Minibinder designs against a Pseudomonas lysozyme inhibitor domain

The target was a C-type lysozyme inhibitor domain-containing protein from an unclassified Pseudomonas. The site was a face of beta strands with adjoining loops, and the binder was an 87-residue helical protein. Every structure and binding outcome here was computed, not measured.

Target sequence: MRNITLLLLSGLLLTACSSQPEPAITDGWTRWVCETQVEVLWRYTDSRQEAVDLRLGGDDIVHRLRMQKSASGALYSDPLLAFHTNGKEAVIYRPSNDQVIGRFCKAP

Starting binder: QPSAKEEFEEILEEIYEELEEEGVDEEELERYKLVGWLFSMFEFSEDSDIPIEKRFEYFLEYQSDRFAERTKRLKELYEKKLKERNQ

The two are predicted to dock like this:
Amino acid sequence: MRNITLLLLSGLLLTACSSQPEPAITDGWTRWVCETQVEVLWRYTDSRQEAVDLRLGGDDIVHRLRMQKSASGALYSDPLLAFHTNGKEAVIYRPSNDQVIGRFCKAP
Amino acid sequence: QPSAKEEFEEILEEIYEELEEEGVDEEELERYKLVGWLFSMFEFSEDSDIPIEKRFEYFLEYQSDRFAERTKRLKELYEKKLKERNQ
């Protein structure tokens, strides 16, 4: 096996390329927790605060919720989810049937 | 010593039990819970002396009409509970 050194060098180069970097931390996400420990990751989409991105329970699905008319607080919704907040606390529910997904959602 | 918000929320839990006993199904009960939790979040967000009857009036005025019927029913049940506690 006169070329074992060449094979080892080639193998080292290949394995170095396969190193898994740490997952990138998502900048700008606010982490809230609801009663029953549902985790919520959310962020404003711009400085005007006219929409939020929201993720539930470690799900990879990002919901873009737009601000709606609300006399109290800020209501962000799409047809499937409402994120209704007073700035410190929120309730998350389905607008179609008012099913509550999370209550007392706030910073831990 | 529980806050006014915490006391309100305790009475809400009793009301949800009574609604269930009256035969309100789980889906409708969830709609009452949404109204109650939104009320608790918005009408007790600040330390104030606002009477509970006025808090219900503000909630009805400021929130979507979709909540109006359950808010009125919740108010009736809440006032009943207060009377029971004062006896």
């Amino acid at each position: 096996m006169r070329n074992i050194t060449l094979l080892l060098l080639s193998g080292l180069l290949l394995t170095a390329c396969s190193s898994q970097p740490e997952p990138a931390i998502t900048d700008g996400w606010t982490r809230w927790v609801c009663e029953t420990q549902v985790e919520v990751l959310w962020r404003y989409t711009d400085s005007r605060q006219e929409a939020v991105d929201l993720r539930l329970g470690g799900d990879d699905i990002v919901h873009r919720l737009r601000m709606q008319k609300s006399a109290s607080g800020a209501l962000y919704s799409d047809p499937l989810l409402a994120f209704h907040t007073n700035g410190k606390e929120a309730v998350i529910y389905r607008p179609s049937n008012d099913q509550v997904i999370g209550r007392f959602c706030k910073a831990p | 010593q529980p806050s006014a918000k915490e006391e309100f929320e305790e009475i809400l839990e009793e009301i949800y039990e009574e609604l269930e006993e009256e035969g309100v199904d789980e889906e409708e009960l969830e709609r009452y819970k949404l109204v109650g939790w939104l009320f608790s979040m918005f009408e007790f967000s600040e330390d104030s002396d606002i009477p509970i009857e006025k808090r219900f009036e503000y909630f009805l005025e400021y929130q979507s009409d979709r909540f109006a019927e359950r808010t009125k029913r919740l108010k009736e049940l809440y006032e009943k509970k207060l009377k029971e506690r004062n006896q």

Residues cited with numbers up to 70 are the binder's, and those from 71 upward are the target's. Each design was made from, and compared with, the best so far, called the working design.

1. The first design changed leucine 38 to glutamine, glutamine 63 to tyrosine, arginine 66 to valine and arginine 70 to asparagine. Leu38 had packed on target His84 and Val91, Gln63 had hydrogen-bonded to Ser72, Arg66 had bonded to Asp98 and the Pro95 backbone, and Arg70 had grazed Asp98. The set was flagged as probably far looser than the starting binder. No reliable pose emerged, perhaps because nonpolar packing and a salt bridge were removed together.

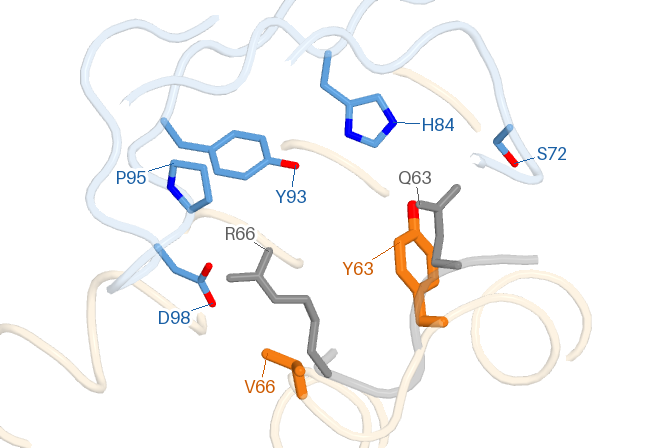
Glutamine 63 to tyrosine and arginine 66 to valine, overlaid on the earlier pose near Ser72 and Asp98, with old side chains gray, new ones orange and target residues blue. Throughout, dashed lines are the polar contacts of just the one model drawn; the text counts only contacts that most of the models share.

2. Lysine 5 to glutamate was paired with arginine 31 to aspartate. Lys5 had formed a salt bridge with target Glu89, and Arg31 had rested on Asp98. Bearing these substitutions, the binder was predicted to bind far less strongly. It found no dependable pose, plausibly because each mutation set an acid against an acid.

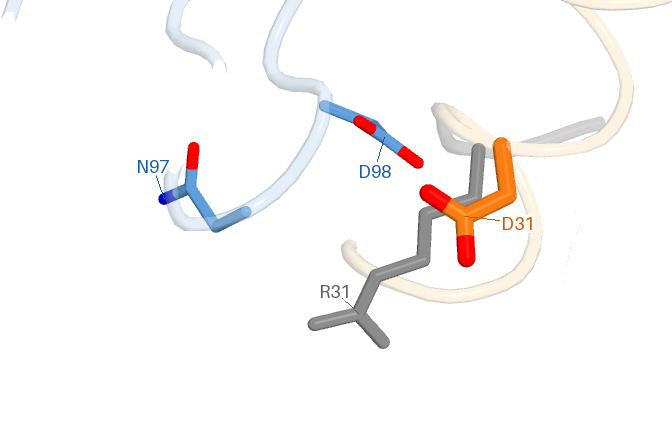
Arginine 31 to aspartate, overlaid on the earlier pose near target Asn97 and Asp98.

3. Helix 2 took arginine 31 to lysine, leucine 34 to tyrosine, tryptophan 37 to glutamate and phenylalanine 42 to histidine. The old residues had touched, respectively, target Asp98; Tyr93, Asp98 and Val100; Val100 and Arg103; and Ser72, Gly73 and His84 through Asn86. With these mutations, predicted binding went down sharply. The complex could not be modelled confidently, possibly because the helix's nonpolar face had become too polar.

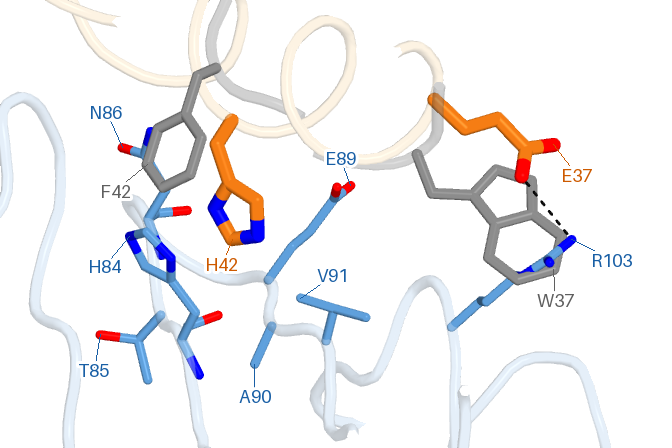
Phenylalanine 42 to histidine and tryptophan 37 to glutamate, with target His84, Asn86, Val91 and Arg103.

4. This design changed leucine 38 to phenylalanine and arginine 70 to phenylalanine. Leu38 had lain on target His84 and Val91, while Arg70 had only brushed Asp98. The pair was flagged as probably far looser than the working design. Its placement was uncertain, and a rigid ring may have been too bulky for the leucine's space.

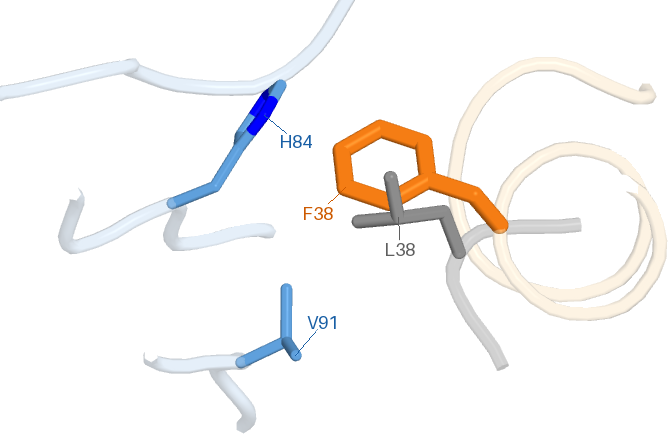
Leucine 38 to phenylalanine, with target His84 and Val91.

5. Lysine 5 to arginine came with glutamate 30 to isoleucine. Lys5 had paired with target Glu89, and Glu30 had skimmed Asp98 and Val100. The resulting binder was predicted to bind far more strongly and became the working design. Arg5 kept the salt bridge and reached Phe104, Ile30 packed on Gln99, and Arg31 gained a hydrogen bond to the Ser96 backbone. Arginine's longer reach, the removal of an acid near Asp98, or both may have helped.

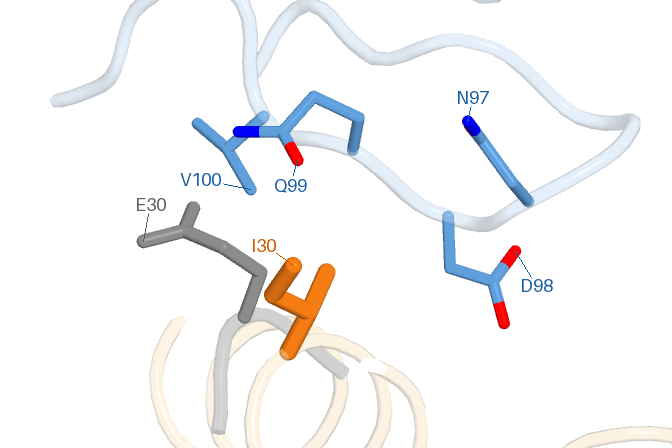
Glutamate 30 to isoleucine, with target Asp98, Gln99 and Val100.

6. The mutations were glutamate 9 to aspartate, methionine 41 to glutamine, phenylalanine 42 to methionine and glutamine 63 to arginine. Glu9 had touched target Phe104, Met41 had covered Thr85 and Glu89 through Val91, Phe42 had lain between Ser72 and Asn86, and Gln63 had hydrogen-bonded to His84. Computed binding fell steeply. In a different pose, Asp9 lost contact, Met42 met Ala71, Gln41 bonded to Asn86 and Glu89, and Arg63 bonded to His84 and Tyr93. These hydrogen bonds apparently could not replace the lost packing.

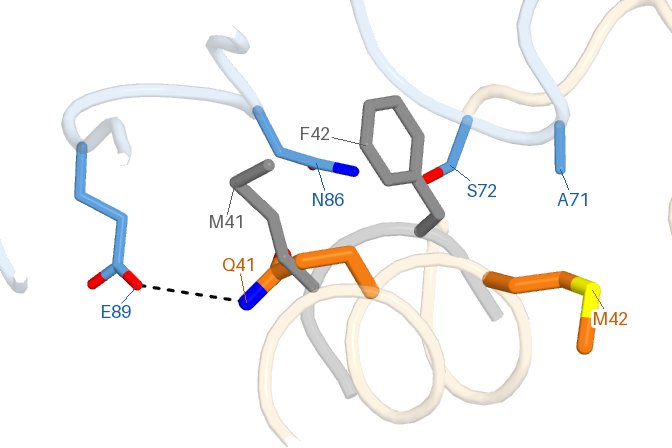
Methionine 41 to glutamine and phenylalanine 42 to methionine near target Ala71, Asn86 and Glu89, with the old binder overlaid on the new pose.

7. Aspartate 25 to serine accompanied tryptophan 37 to threonine. Asp25, in a loop, had made no lasting target contact, and Trp37 had packed on target Val100 and Arg103. This design was flagged as probably far tighter and was carried forward. Ser25 stayed clear, while Thr37 packed on Val91 and Phe104 and hydrogen-bonded to Arg103. Binder Ser40 and Met41 also reached Phe104, although contacts with Thr85 lapsed. The smaller side chain may have let helix 2 settle closer, but it was not tested alone.

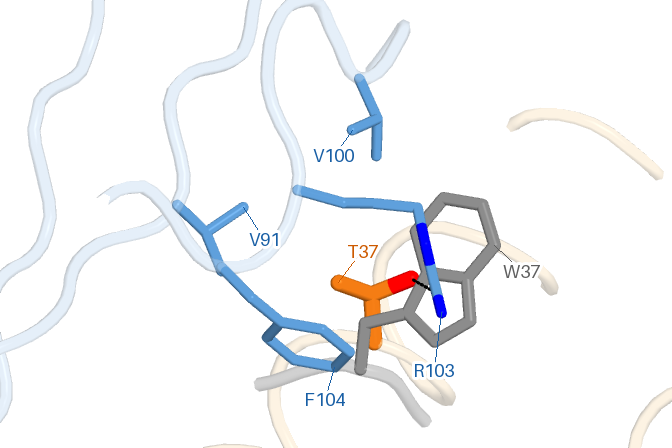
Tryptophan 37 to threonine, with target Val91, Val100, Arg103 and Phe104.

8. This design combined glutamate 9 to glutamine, glutamate 20 to lysine, lysine 54 to glutamate and tyrosine 62 to histidine. Glu9 had now been salt-bridged to target Arg103, Tyr62 had packed on Ala71, and the others had lain off the interface. So substituted, the binder was predicted to bind more strongly, and it became the working design. Gln9 packed on Phe104, His62 only grazed the target, and Thr37 lost its hydrogen bond to Arg103. These contacts did not explain the gain.

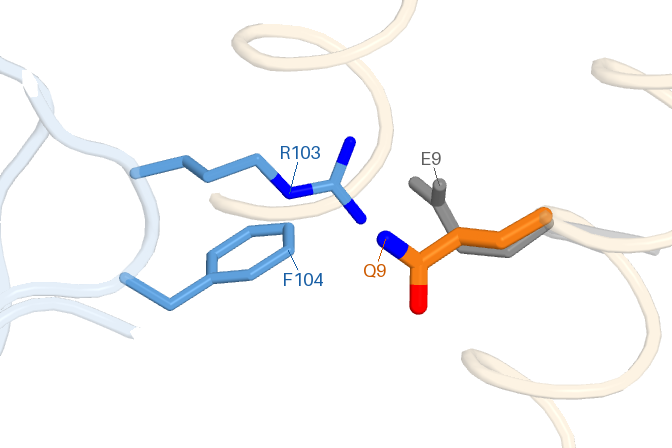
Glutamate 9 to glutamine, with target Arg103 and Phe104.

9. Lysine 33 to tyrosine was joined by glutamine 63 to tyrosine. Lys33 had brushed target Val100, and Gln63 had brushed Ser72 and His84. With this pair, predicted binding went down. Tyr33 engaged Val100 and Arg103, and Tyr63 packed on His84, but Arg31 lost Ser96 and Asn97, and Thr37 left Phe104. The added rings may have nudged helix 2 out of position.

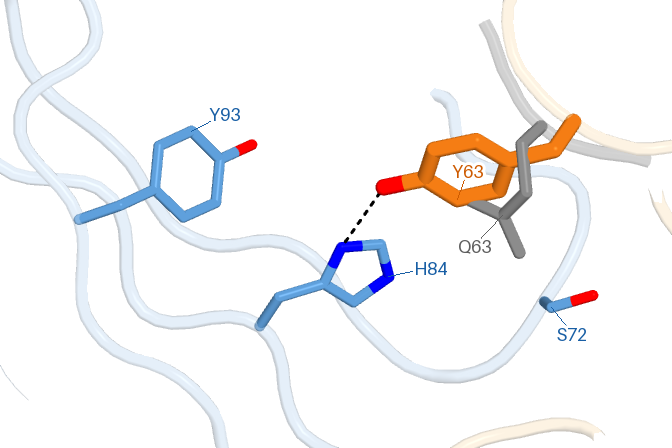
Glutamine 63 to tyrosine, with target Ser72, His84 and Tyr93.

10. Next came leucine 34 to glutamine and serine 40 to alanine. Leu34 had nestled among target Tyr93, Asp98 and Val100, and Ser40 had touched Phe104. The pair was flagged as probably much looser. No trustworthy pose remained, and a polar amide seemed a poor match for the tyrosine ring and valine.

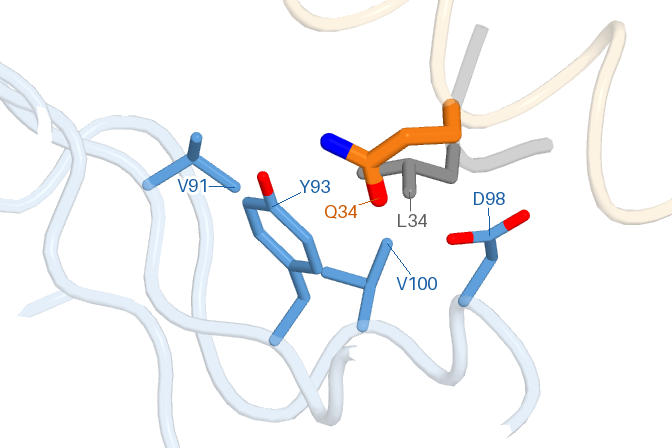
Leucine 34 to glutamine, with target Tyr93, Asp98 and Val100.

11. The design changed glutamine 9 to valine and phenylalanine 42 to tryptophan. Gln9 had rested on target Phe104, and Phe42 on Ser72, Gly73, His84 and Asn86. Bearing both, the binder was expected to bind far less strongly. Val9 still met Phe104, but Trp42 packed only on Ser72, and Leu38 left Val91. The larger ring probably did not fit between loop and strand.

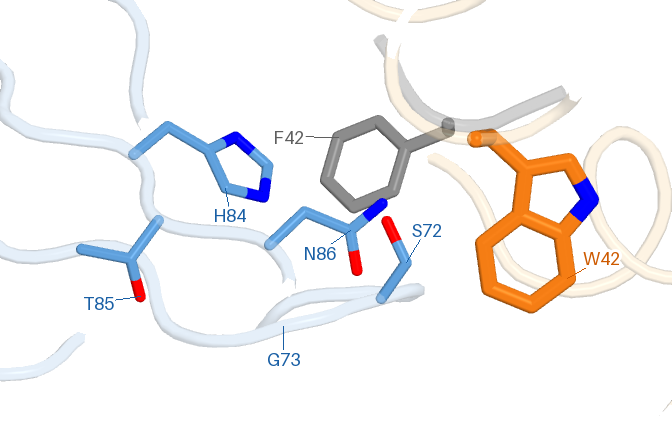
Phenylalanine 42 to tryptophan, with target Ser72, Gly73, His84 and Asn86.

12. Arginine 31 to glutamate came with leucine 38 to glutamine. Arg31 had bonded to target Asp98 and the Ser96 backbone and touched Asn97, while Leu38 had packed on Val91. Modelled binding dropped sharply. Glu31 sat close to the like-charged Asp98, Gln38 moved to His84, and Met41 lost its backbone hydrogen bond to Asn86. Repulsion and poorer packing likely outweighed a new salt bridge from binder Glu46 to target Lys88.

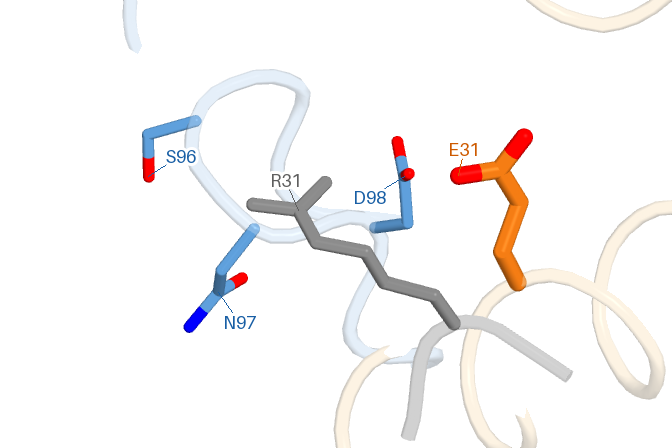
Arginine 31 to glutamate, with target Ser96, Asn97 and Asp98.

13. Isoleucine 30 to phenylalanine was paired with leucine 34 to glycine. Ile30 had touched target Gln99, and Leu34 had touched Tyr93, Asp98 and Val100. This design was flagged as probably far looser. It had no convincing pose, perhaps because glycine left a gap and weakened the helix.

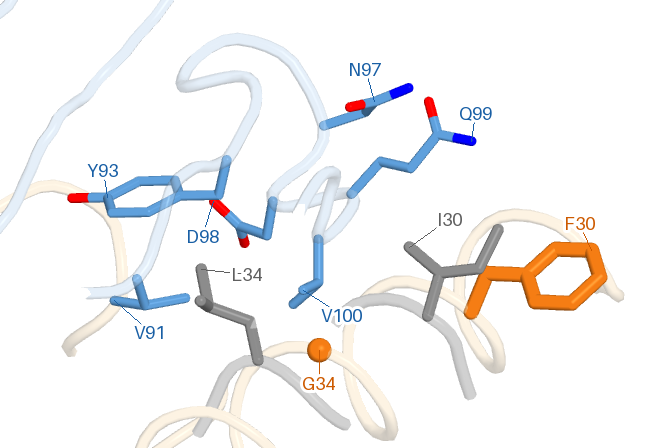
Isoleucine 30 to phenylalanine and leucine 34 to glycine, with target Tyr93, Gln99 and Val100.

14. The mutations were glutamine 9 to glutamate, isoleucine 30 to phenylalanine, phenylalanine 42 to alanine and glutamine 63 to serine. Gln9 had met target Phe104, Ile30 had met Gln99, Phe42 had spanned Ser72 to Asn86, and Gln63 had grazed Ser72 and His84. Thus altered, the binder was predicted to bind less strongly. Glu9 paired with Arg103 and Phe30 added Asn97, but Ala42 scarcely reached the target and Ser63 lost touch. Losing the ring's packing may have cost more than was gained.

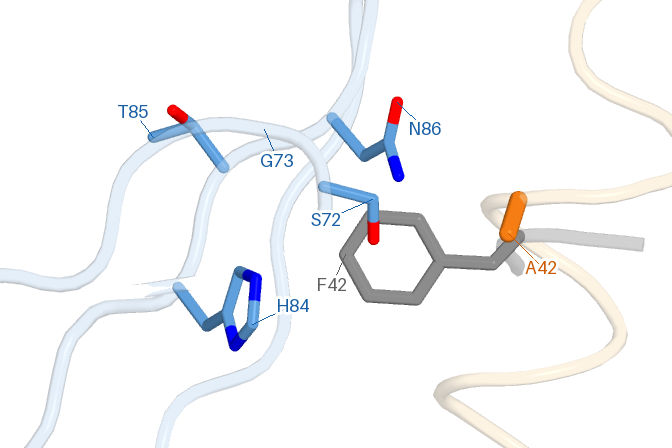
Phenylalanine 42 to alanine, with target Ser72, Gly73, His84 and Asn86.

15. This design made arginine 5 to tyrosine, lysine 33 to glutamate, methionine 41 to arginine and phenylalanine 42 to tyrosine. Arg5 had engaged target Glu89 and Phe104, and Lys33 had brushed Val100. Met41 had packed on Asn86, Glu89 through Val91 and Phe104, with Phe42 alongside on Gly73 and His84. Predicted binding went far down. No pose was well supported, possibly because a salt bridge was lost and a charge entered a largely nonpolar patch.

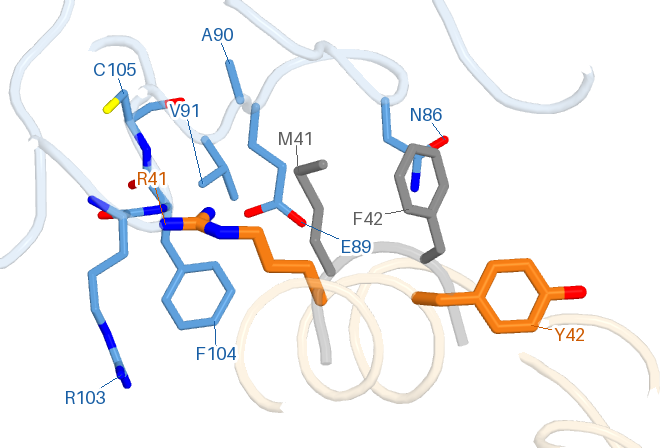
Methionine 41 to arginine and phenylalanine 42 to tyrosine, overlaid on the earlier pose near target Asn86, Val91 and Phe104.

16. Glutamine 9 to aspartate was combined with arginine 31 to glutamine, leucine 34 to tyrosine and leucine 38 to phenylalanine. Gln9 had touched target Phe104, Arg31 had held Ser96 through Asp98, and the leucines had covered Tyr93, Val100 and Val91. The set was flagged as probably far looser. The pose was unresolved, plausibly through aromatic crowding and the loss of Arg31's charge.

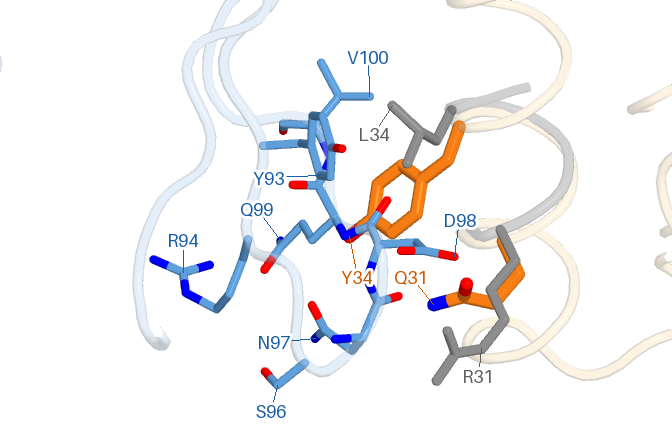
Leucine 34 to tyrosine and arginine 31 to glutamine, overlaid on the earlier pose near target Tyr93, Asp98 and Val100.

17. Lysine 33 to arginine accompanied leucine 34 to isoleucine. Lys33 had skimmed target Val100, and Leu34 had packed on Tyr93, Asp98 and Val100. Bearing these substitutions, the binder was predicted to bind much less strongly. No reliable pose was found despite the similar chemistry, suggesting that leucine's shape mattered, although Arg33 could also have contributed.

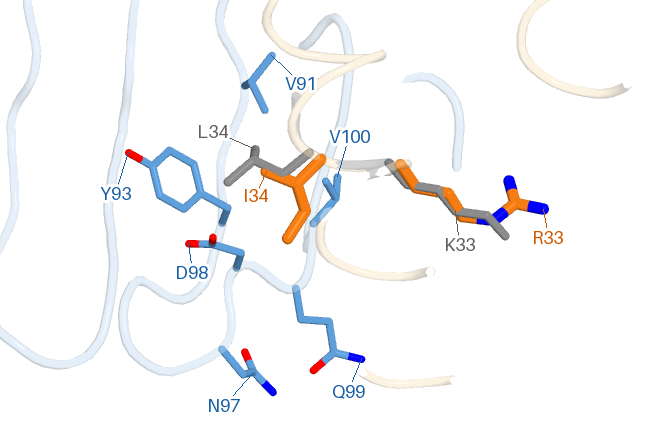
Leucine 34 to isoleucine and lysine 33 to arginine, overlaid on the earlier pose near target Tyr93 and Val100.

18. The design changed isoleucine 30 to valine and threonine 37 to glutamine. Ile30 had rested on target Gln99, and Thr37 on Val91, Arg103 and Phe104. With both changes, computed binding fell markedly. Val30 kept Gln99, but Gln37 retained only Arg103, and Ser40 left Phe104. As with tryptophan, a longer side chain at 37 may have held the helix away.

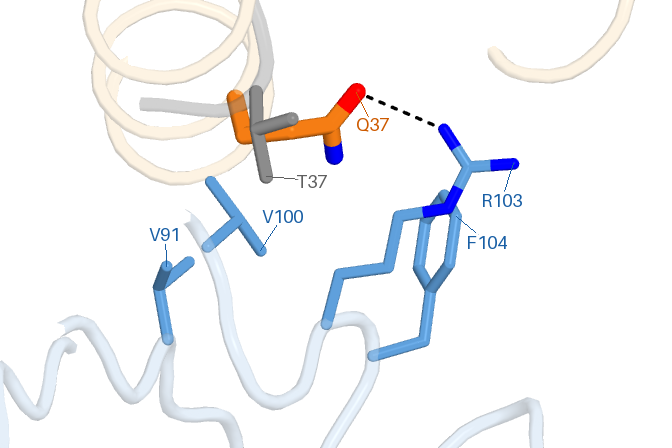
Threonine 37 to glutamine, with target Val91, Arg103 and Phe104.

19. Serine 40 to aspartate came with phenylalanine 67 to leucine. Ser40 had packed on target Phe104, and Phe67 had grazed Tyr93 and Asp98. The pair was flagged as probably far looser. Asp40 still touched Phe104 and Leu67 brushed Asp98, but Arg31 and Met41 lost their hydrogen bonds to Ser96 and Asn86. A charge against the aromatic ring, or altered support from helix 4, may have shifted the binder.

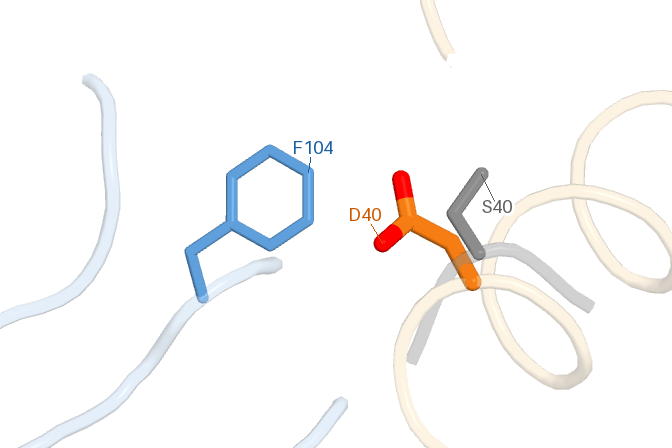
Serine 40 to aspartate, with target Phe104.

Design 8 was the best overall, with a confidently modelled interface and far stronger predicted binding than the start. It carried the mutations of designs 5, 7 and 8: Arg5, Gln9, Lys20, Ser25, Ile30, Thr37, Glu54 and His62.

Final binder: QPSAREEFQEILEEIYEELKEEGVSEEELIRYKLVGTLFSMFEFSEDSDIPIEERFEYFLEHQSDRFAERTKRLKELYEKKLKERNQ

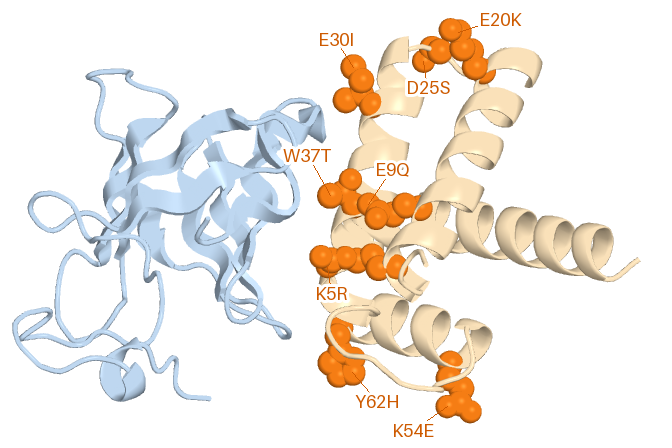
The final complex, with the target pale blue, the binder pale orange and side chains that differ from the start as orange spheres.

The predictions favored a close-fitting nonpolar face on binder helix 2: Leu34 on target Tyr93 and Val100, Leu38 on Val91, Met41 across Ala90, Val91 and Phe104, and Phe42 between the Ser72 loop and His84. Small side chains, Thr37 and Ser40, suited the surface around Phe104, with Gln9 alongside and the uncharged Ile30 on Gln99. Arginines flanked this core, Arg5 pairing with target Glu89, and Arg31 and Arg66 with Asp98.

The predictions disfavored acids facing Glu89 or Asp98, polar or reshaped replacements for the core residues, and long side chains at 37. Because mutations always came in groups, each of these preferences remained an inference.